Mutational analysis of a minibinder against a DUF4031 domain-containing protein

The starting design is a 73-residue minibinder that rests several strands and a long loop against its target, a DUF4031 domain-containing protein from Dermabacteraceae. All structures and binding effects described here are computed, not measured.

Target sequence: MTVYADTPRWPRHGMLWGHLISDTSLSELHAAAERAGLPPRSFDLDHYDWPEPARESLVETGVRFVGDRELTRILLASGLRVKLLDRPTARARRSAEHAAALGLDTVPRDLILGLRGHVDPLPAQPGAFRLTRDRPEGPPRIEAHDAAGRRAAQEMLTHLDALSRARTGRGFVGQVMDGPPR

Starting design: KRWRSKDHPDATLTLLSDDRVRVLINGELYKGVLRSVGIDPEGREVRVFALWPADADPDRYLPPHVEFTLEPD

The two are predicted to dock like this:
Amino acid sequence: MTVYADTPRWPRHGMLWGHLISDTSLSELHAAAERAGLPPRSFDLDHYDWPEPARESLVETGVRFVGDRELTRILLASGLRVKLLDRPTARARRSAEHAAALGLDTVPRDLILGLRGHVDPLPAQPGAFRLTRDRPEGPPRIEAHDAAGRRAAQEMLTHLDALSRARTGRGFVGQVMDGPPR
Amino acid sequence: KRWRSKDHPDATLTLLSDDRVRVLINGELYKGVLRSVGIDPEGREVRVFALWPADADPDRYLPPHVEFTLEPD
């Protein structure tokens, strides 16, 4: 069981970026990413994105560096690859599981309880919202196109905070994207 | 208005739908899916796309992410 990285090749924010995967499990991947100090929000269903300045930390963690084609082959062979067409189902399953863990009756279009991963972007729909809270009781970040979306986000956060406090004694931490039916 | 990328100044982006794009970088054609929407410090809309070569199998390619900012023409 090994954690693998490709060489950072793609510029973004003035840095080069690569991918990090496990050949065994997401638990192994998360443990390695945490040890290397990678942001938990960089997780995307089956891999982390990582910027070149994190290379030394990944080396110290014991990550094996391979080419990008080999990395993808390893991910496919592991069975952990979430295929493009399966991504909506994977997100819906995650959202239902996290809603159940929180006691939320109506499952939002996309939901993450905690810091690991990220929800889909705000769609171009009136009334849609995307909400992020990275620290208990910390300031939320709300994205919306209109006042209705901002109100819906605020109402959702109030509800999520109540559920989270009932469950853990602390306010909601996570991300939500939701909106009216299409 | 025009979508521009600081990291890929020669990139041209064509919107295919709300969440799908085609991007040309250095003569190579890519397909893309929206991963993130944001606002930069100047208040301009920012979008991040996961891109793969247009002829690649998306299941056999872990796509890089490329950021575009909406700017006046």
């Amino acid at each position: 069981m090994t954690v693998y990285a490709d060489t950072p090749r793609w510029p973004r924010h003035g840095m080069l970026w690569g991918h990090l995967i496990s050949d065994t499990s997401l638990s192994e991947l998360h443990a390695a990413a945490e040890r290397a100090g990678l942001p938990p929000r960089s997780f995307d269903l089956d891999h982390y994105d990582w910027p070149e300045p994190a290379r030394e930390s990944l080396v110290e963690t014991g990550v094996r560096f391979v080419g990008d084609r080999e990395l993808t082959r390893i991910l496919l062979a592991s069975g952990l690859r979430v295929k493009l067409l399966d991504r909506p189902t994977a997100r819906a399953r995650r959202s239902a599981e996290h809603a159940a863990a929180l006691g939320l009756d109506t499952v939002p279009r996309d939901l993450i309880l905690g810091l690991r991963g990220h929800v889909d972007p705000l769609p171009a729909q009136p009334g849609a919202f995307r909400l992020t809270r990275d620290r208990p009781e910390g300031p939320p970040r709300i994205e919306a196109h209109d006042a209705a979306g901002r109100r819906a986000a605020q109402e959702m956060l109030t509800h999520l905070d109540a559920l989270s406090r009932a469950r853990t004694g602390r306010g909601f931490v996570g991300q939500v994207m939701d909106g009216p039916p299409r | 208005k025009r979508w521009r990328s600081k990291d890929h100044p020669d990139a041209t982006l064509t919107l295919l739908s709300d969440d799908r794009v085609r991007v040309l970088i250095n003569g190579e054609l890519y397909k893309g899916v929206l991963r993130s929407v944001g606002i930069d410090p100047e208040g301009r809309e920012v979008r991040v796309f996961a891109l793969w070569p247009a002829d690649a199998d998306p299941d056999r390619y872990l796509p890089p992410h490329v950021e575009f900012t909406l700017e006046p023409d």

The binder loop from Pro58 to Pro63 hydrogen-bonds through its backbone to target Arg81 and His19, and sets Leu62 against target His19, His47 and Leu75. Binder His8, Tyr30 and Pro64 gather around target Trp10. Below, target residues are always labelled as such, and all others belong to the binder. Each mutant is made from, and compared with, the incumbent, the best design so far.

Pro58→Glu + Pro64→Glu is predicted to diminish binding sharply. Loop residue Pro58 lies against target Leu84, and Pro64, in strand 6, against target Trp10. With both rigid rings exchanged for flexible acids, the binder cannot be placed reliably, and this pair alone does not show which mutation is responsible.

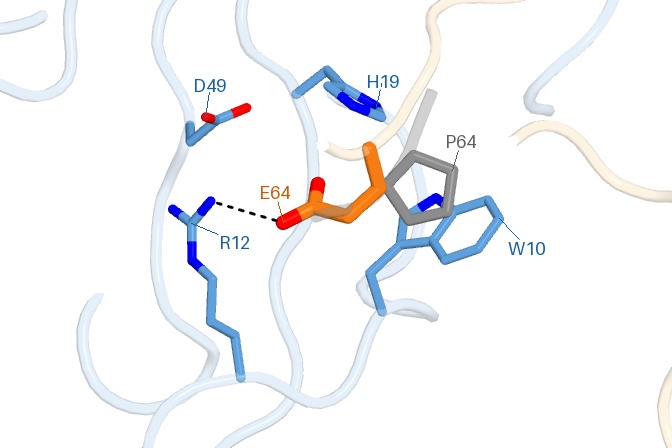
Pro64→Glu near target Trp10, Arg12, His19 and Asp49, with the old side chain gray, the new one orange and target residues blue. These views use one predicted model apiece and draw its polar contacts as dashes; the text follows the consensus of the predictions, so the two can differ.

Pro64→Glu alone comes out ahead in the prediction and becomes the incumbent. Glutamate keeps the contact with target Trp10, which Ile25 and Leu51 now join, and His8 gains a hydrogen bond to the backbone of target Pro11. Fuller enclosure of the indole may explain the gain, and the preceding loss now points to Glu58.

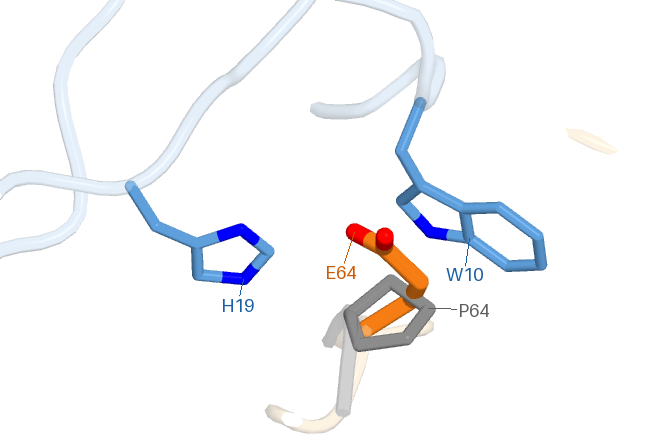
Pro64→Glu beside target Trp10 and His19.

With Leu34→Met + Leu62→Thr, predicted binding is greatly reduced, and no dependable pose emerges. Leu34, in strand 4, only grazes target Pro121, whereas Leu62 nestles among target His19, His47 and Leu75. A short, polar threonine probably fills that site poorly, although the two mutations are not separated.

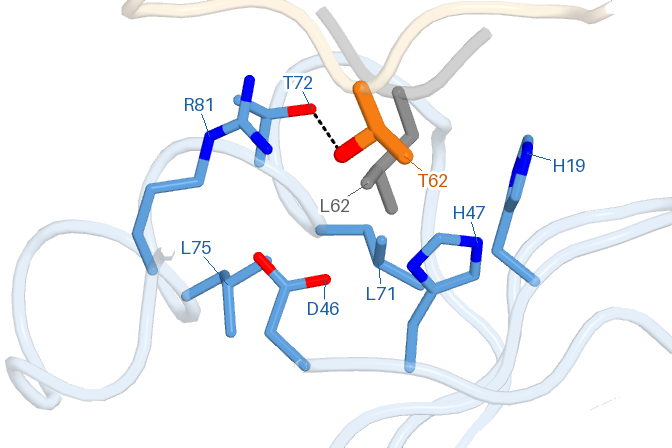
Leu62→Thr among target His19, His47, Leu71 and Leu75.

Ala50→Tyr underperforms in silico. Alanine, in strand 5, has no consistent partner, while tyrosine leans on target Arg87 and hydrogen-bonds to it. However, Ile25 leaves target Trp10, and Asp59 loses its hydrogen bond to the backbone of target Leu84. Accommodating the ring may cost more than the new contact returns.

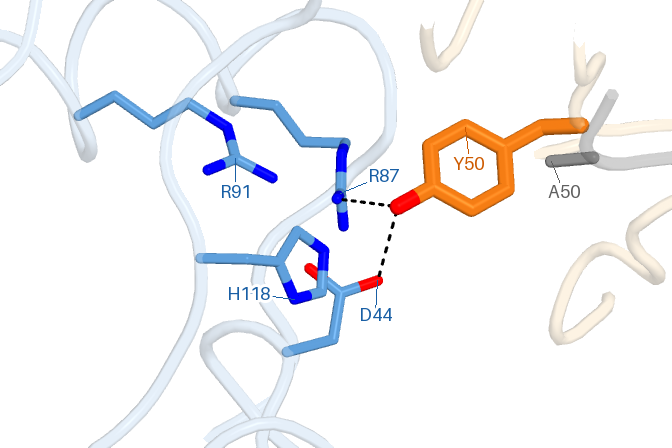
Ala50→Tyr with target Asp44, Arg87, Arg91 and His118.

Tyr30→Val + Tyr61→Asp is far inferior by the score. In the incumbent, Tyr30 of strand 4 touches target Trp10, and loop residue Tyr61 lies along target Arg69 and hydrogen-bonds to it. The mutant has no well-defined binding mode, plausibly because the smaller side chains cannot replace one or both aromatic surfaces.

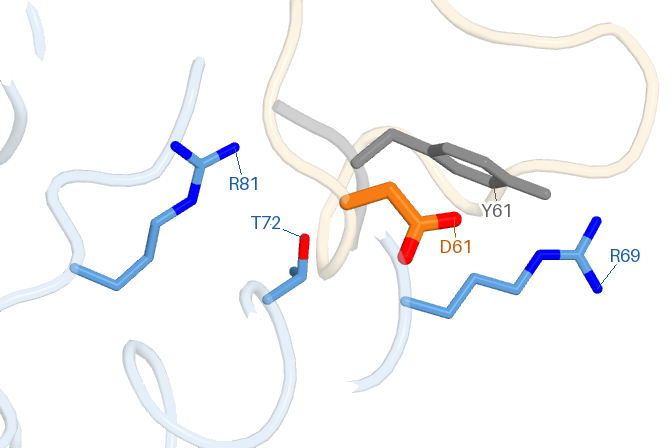
Tyr61→Asp near target Arg69, Thr72 and Arg81.

Val37→Ala + Ala50→Tyr is predicted to boost binding, and both mutations are carried forward. Tyr50 now hydrogen-bonds to target Asp44 and rests against target Leu84 and Arg87, while Arg35 reaches target His118. Position 37, in strand 4, makes only glancing contacts before and after. Since Tyr50 alone falls behind, Ala37 makes the difference, perhaps by letting the sheet settle in a way that suits the tyrosine.

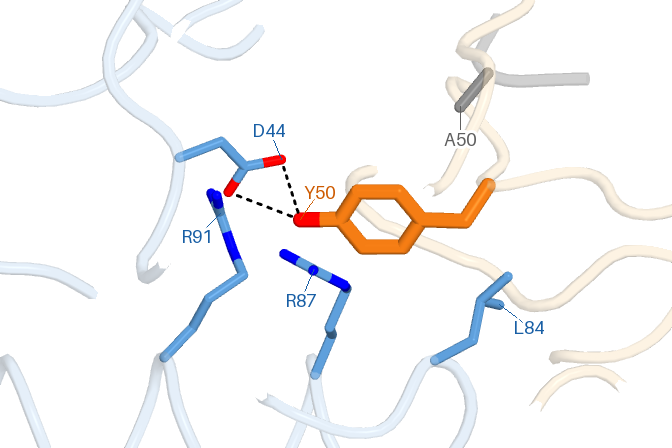
Ala50→Tyr with target Asp44, Leu84, Arg87 and Arg91.

Arg60→Leu leaves predicted binding essentially unchanged, so the incumbent stays. Either side chain at this loop position merely brushes target Thr72 and Arg81, suggesting that its charge matters little.

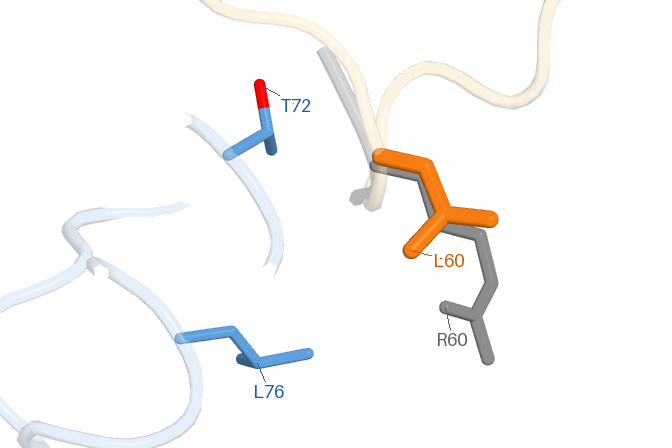
Arg60→Leu near target Thr72 and Leu76.

His8→Met + Pro58→Glu comes out far behind in the prediction, without a trustworthy pose. Loop residue His8 normally contacts target Trp10 and Pro11, and the Pro58 backbone bonds to target Arg81. This second setback involving Glu58 suggests that proline helps shape the long loop, though losing the histidine may also contribute.

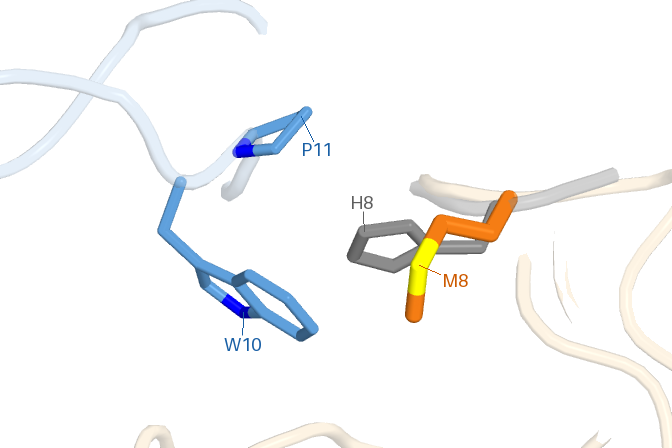
His8→Met, laid onto the earlier design's pose, beside target Trp10 and Pro11.

For Tyr50→Ala + Pro63→Ala, predicted binding is reduced. Ala50 gives up the tyrosine's contacts with target Asp44, Leu84 and Arg87. Pro63 has a backbone hydrogen bond to target His19 and touches target His47, Leu84 and Arg87, but Ala63 only skims the first of these. The binder shifts, and either truncation could be responsible.

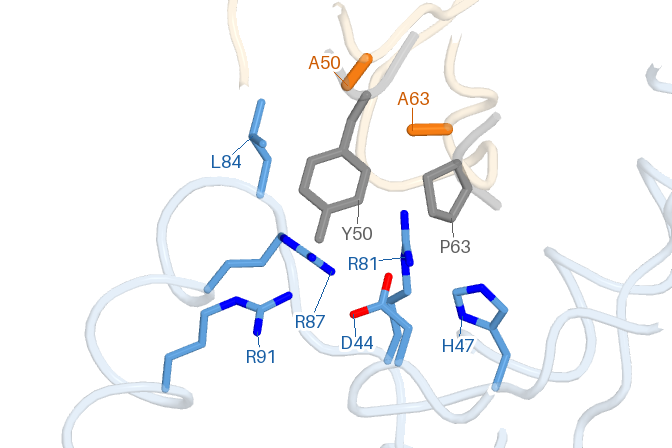
Pro63→Ala and Tyr50→Ala with target Asp44, His47, Leu84 and Arg87.

Val33→Tyr + Tyr61→Leu outperforms the incumbent in silico and replaces it. In strand 4, Tyr33 settles onto target Leu84, which valine scarcely reaches. Leu61 keeps the backbone hydrogen bond to target Arg81 and adds packing against target Asp68 and Arg69. Tyr50 also gains a hydrogen bond to target Arg87, and Leu62 picks up target His47 and Thr72. A closer fit is the likely reason, but neither mutation can be credited separately.

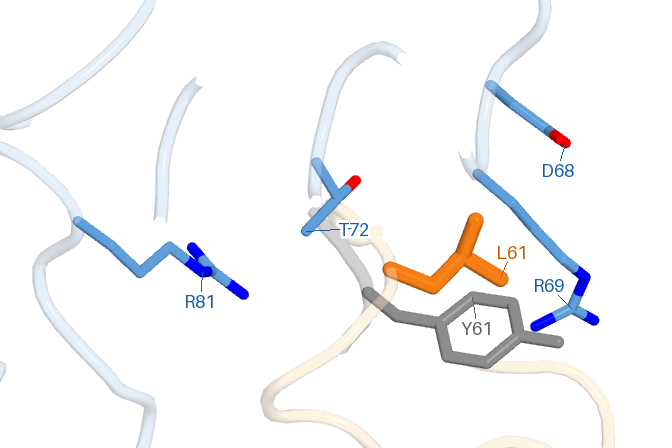
Tyr61→Leu near target Asp68, Arg69, Thr72 and Arg81.

Leu62→Asp is predicted to diminish binding severely. Leucine's packing against target His19, His47 and Leu75 gives way to an uncertain placement of the whole binder. This single mutation isolates position 62, where burying a short carboxylate would presumably cost both hydration and hydrophobic contact.

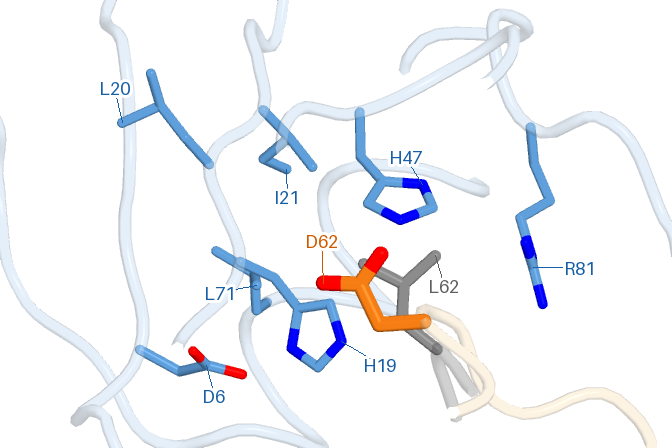
Leu62→Asp, laid onto the earlier design's pose, among target His19, Ile21, His47 and Leu71.

Tyr50→Ala + Leu61→Tyr is markedly inferior by the score. Restoring these starting residues removes the hydrogen bonds to target Asp44 and Arg87 and the packing against target Asp68 and Arg69, although Tyr61 retains the backbone bond to target Arg81. Farther away, Ile39 loses its backbone pairing with target Leu122. The effect spreads across the interface and cannot be divided between the mutations.

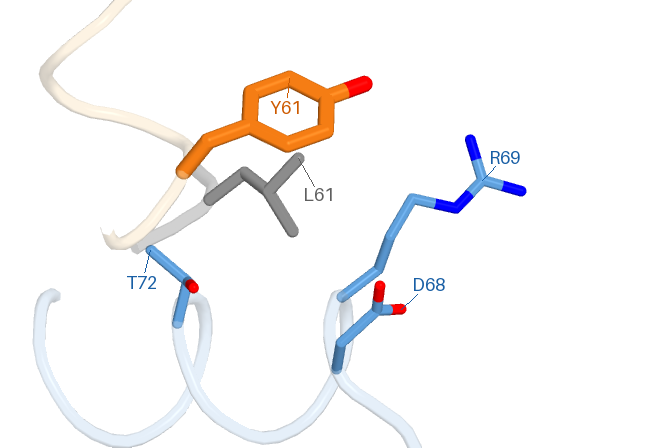
Leu61→Tyr beside target Asp68, Arg69 and Thr72.

Pro63→Asn underperforms in silico by a wide margin. Asparagine hydrogen-bonds to target Arg81, but the backbone bond to target His19 disappears, as do the contacts of Arg35 with target His118 and Val46 with target Pro121. New hydrogen bonds elsewhere do not compensate, suggesting that proline's restricted backbone helps hold the loop in a favorable shape.

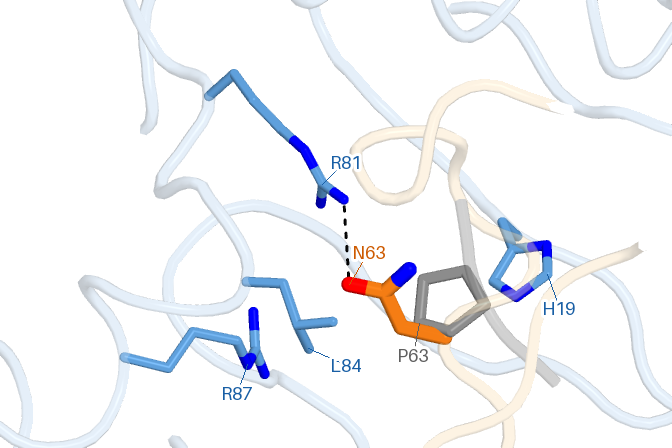
Pro63→Asn with target His19, Arg81, Leu84 and Arg87.

With Asp59→Pro, predicted binding is much reduced, and the docking becomes unreliable. Asp59 sits in the long loop against target Lys83, a contact that hardly explains so large a loss. Proline removes a backbone NH and restricts torsion angles, so it may distort the loop here even though it suits positions 58 and 63.

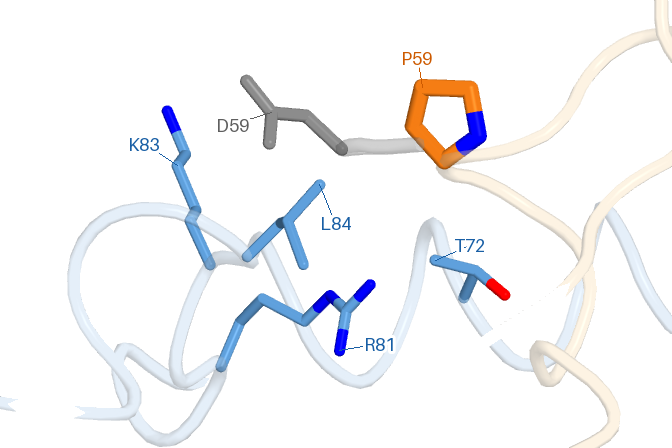
Asp59→Pro, laid onto the earlier design's pose, near target Arg81, Lys83 and Leu84.

Tyr50→Leu + Leu62→Glu falls far behind in the prediction and yields no convincing complex. Leucine cannot reproduce the tyrosine's hydrogen bonds to target Asp44 and Arg87, and glutamate brings charge to the site lined by target His19, His47 and Leu75. The result echoes Asp62, although both mutations may contribute.

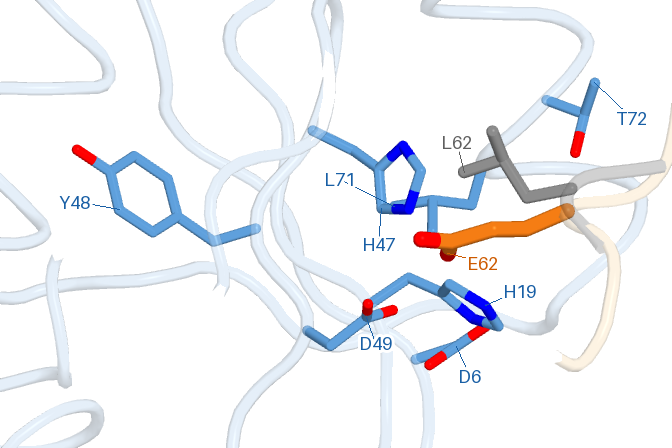
Leu62→Glu, laid onto the earlier design's pose, among target His19, His47, Asp49 and Leu71.

Leu62→Phe + His65→Asp is predicted to diminish binding substantially. Phenylalanine retains leucine's packing partners and adds target Leu71, but loses the backbone hydrogen bond to target Thr72. In strand 6, His65 hydrogen-bonds to target Trp10 and Asp49 and lies against target Arg12 and His118, whereas Asp65 offers only a salt bridge to target Arg12. Losing that network is a plausible cause, though the bulk of Phe62 cannot be excluded.

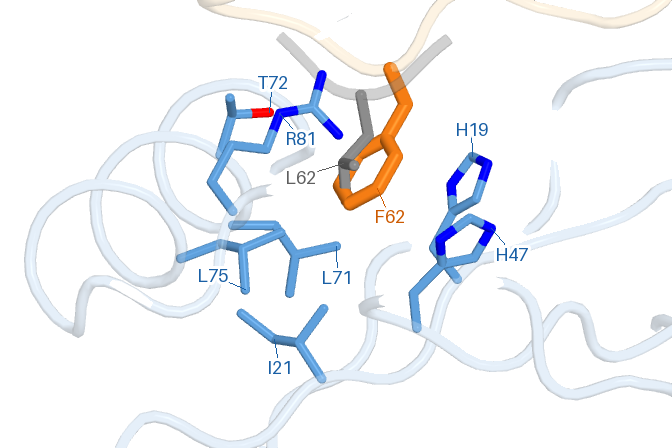
Leu62→Phe among target His19, His47, Leu71 and Leu75.

The best design overall carries Val33→Tyr + Val37→Ala + Ala50→Tyr + Tyr61→Leu + Pro64→Glu. It is far superior to the starting design by the score, and its interface is predicted with confidence.

Final design: KRWRSKDHPDATLTLLSDDRVRVLINGELYKGYLRSAGIDPEGREVRVFYLWPADADPDRLLPEHVEFTLEPD

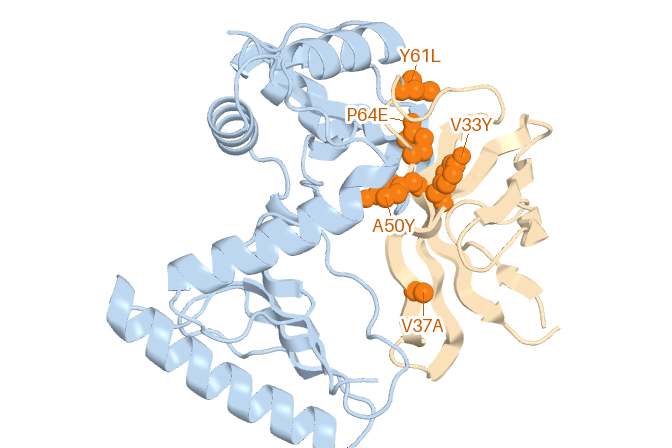
The final complex, with the target pale blue, the binder pale orange and side chains that differ from the start as orange spheres.

Against this target, the predictions favor a well-shaped loop that presents its backbone to target Arg81, Thr72 and His19 and a leucine at position 62 to target His19, His47 and Leu75. Prolines at 58 and 63 appear to support that shape, while position 60 accepts arginine or leucine. They also favor enclosing target Trp10 with His8, Ile25, Tyr30, Leu51 and Glu64, with His65 bonded to target Asp49 alongside.

On the sheet, the preferred arrangement has a hydrogen-bonding aromatic, Tyr50, at target Asp44 and Arg87, but its predicted benefit appears only together with the small Ala37. Tyr33 against target Leu84 and Leu61 against target Asp68 and Arg69 are likewise favored as a pair. The predictions argue against aspartate at 62, proline at 59, asparagine at 63 and glutamate at 58. On the weaker evidence of double mutants, they also discourage other polar residues at 62 and the replacement of His8, Tyr30 or His65.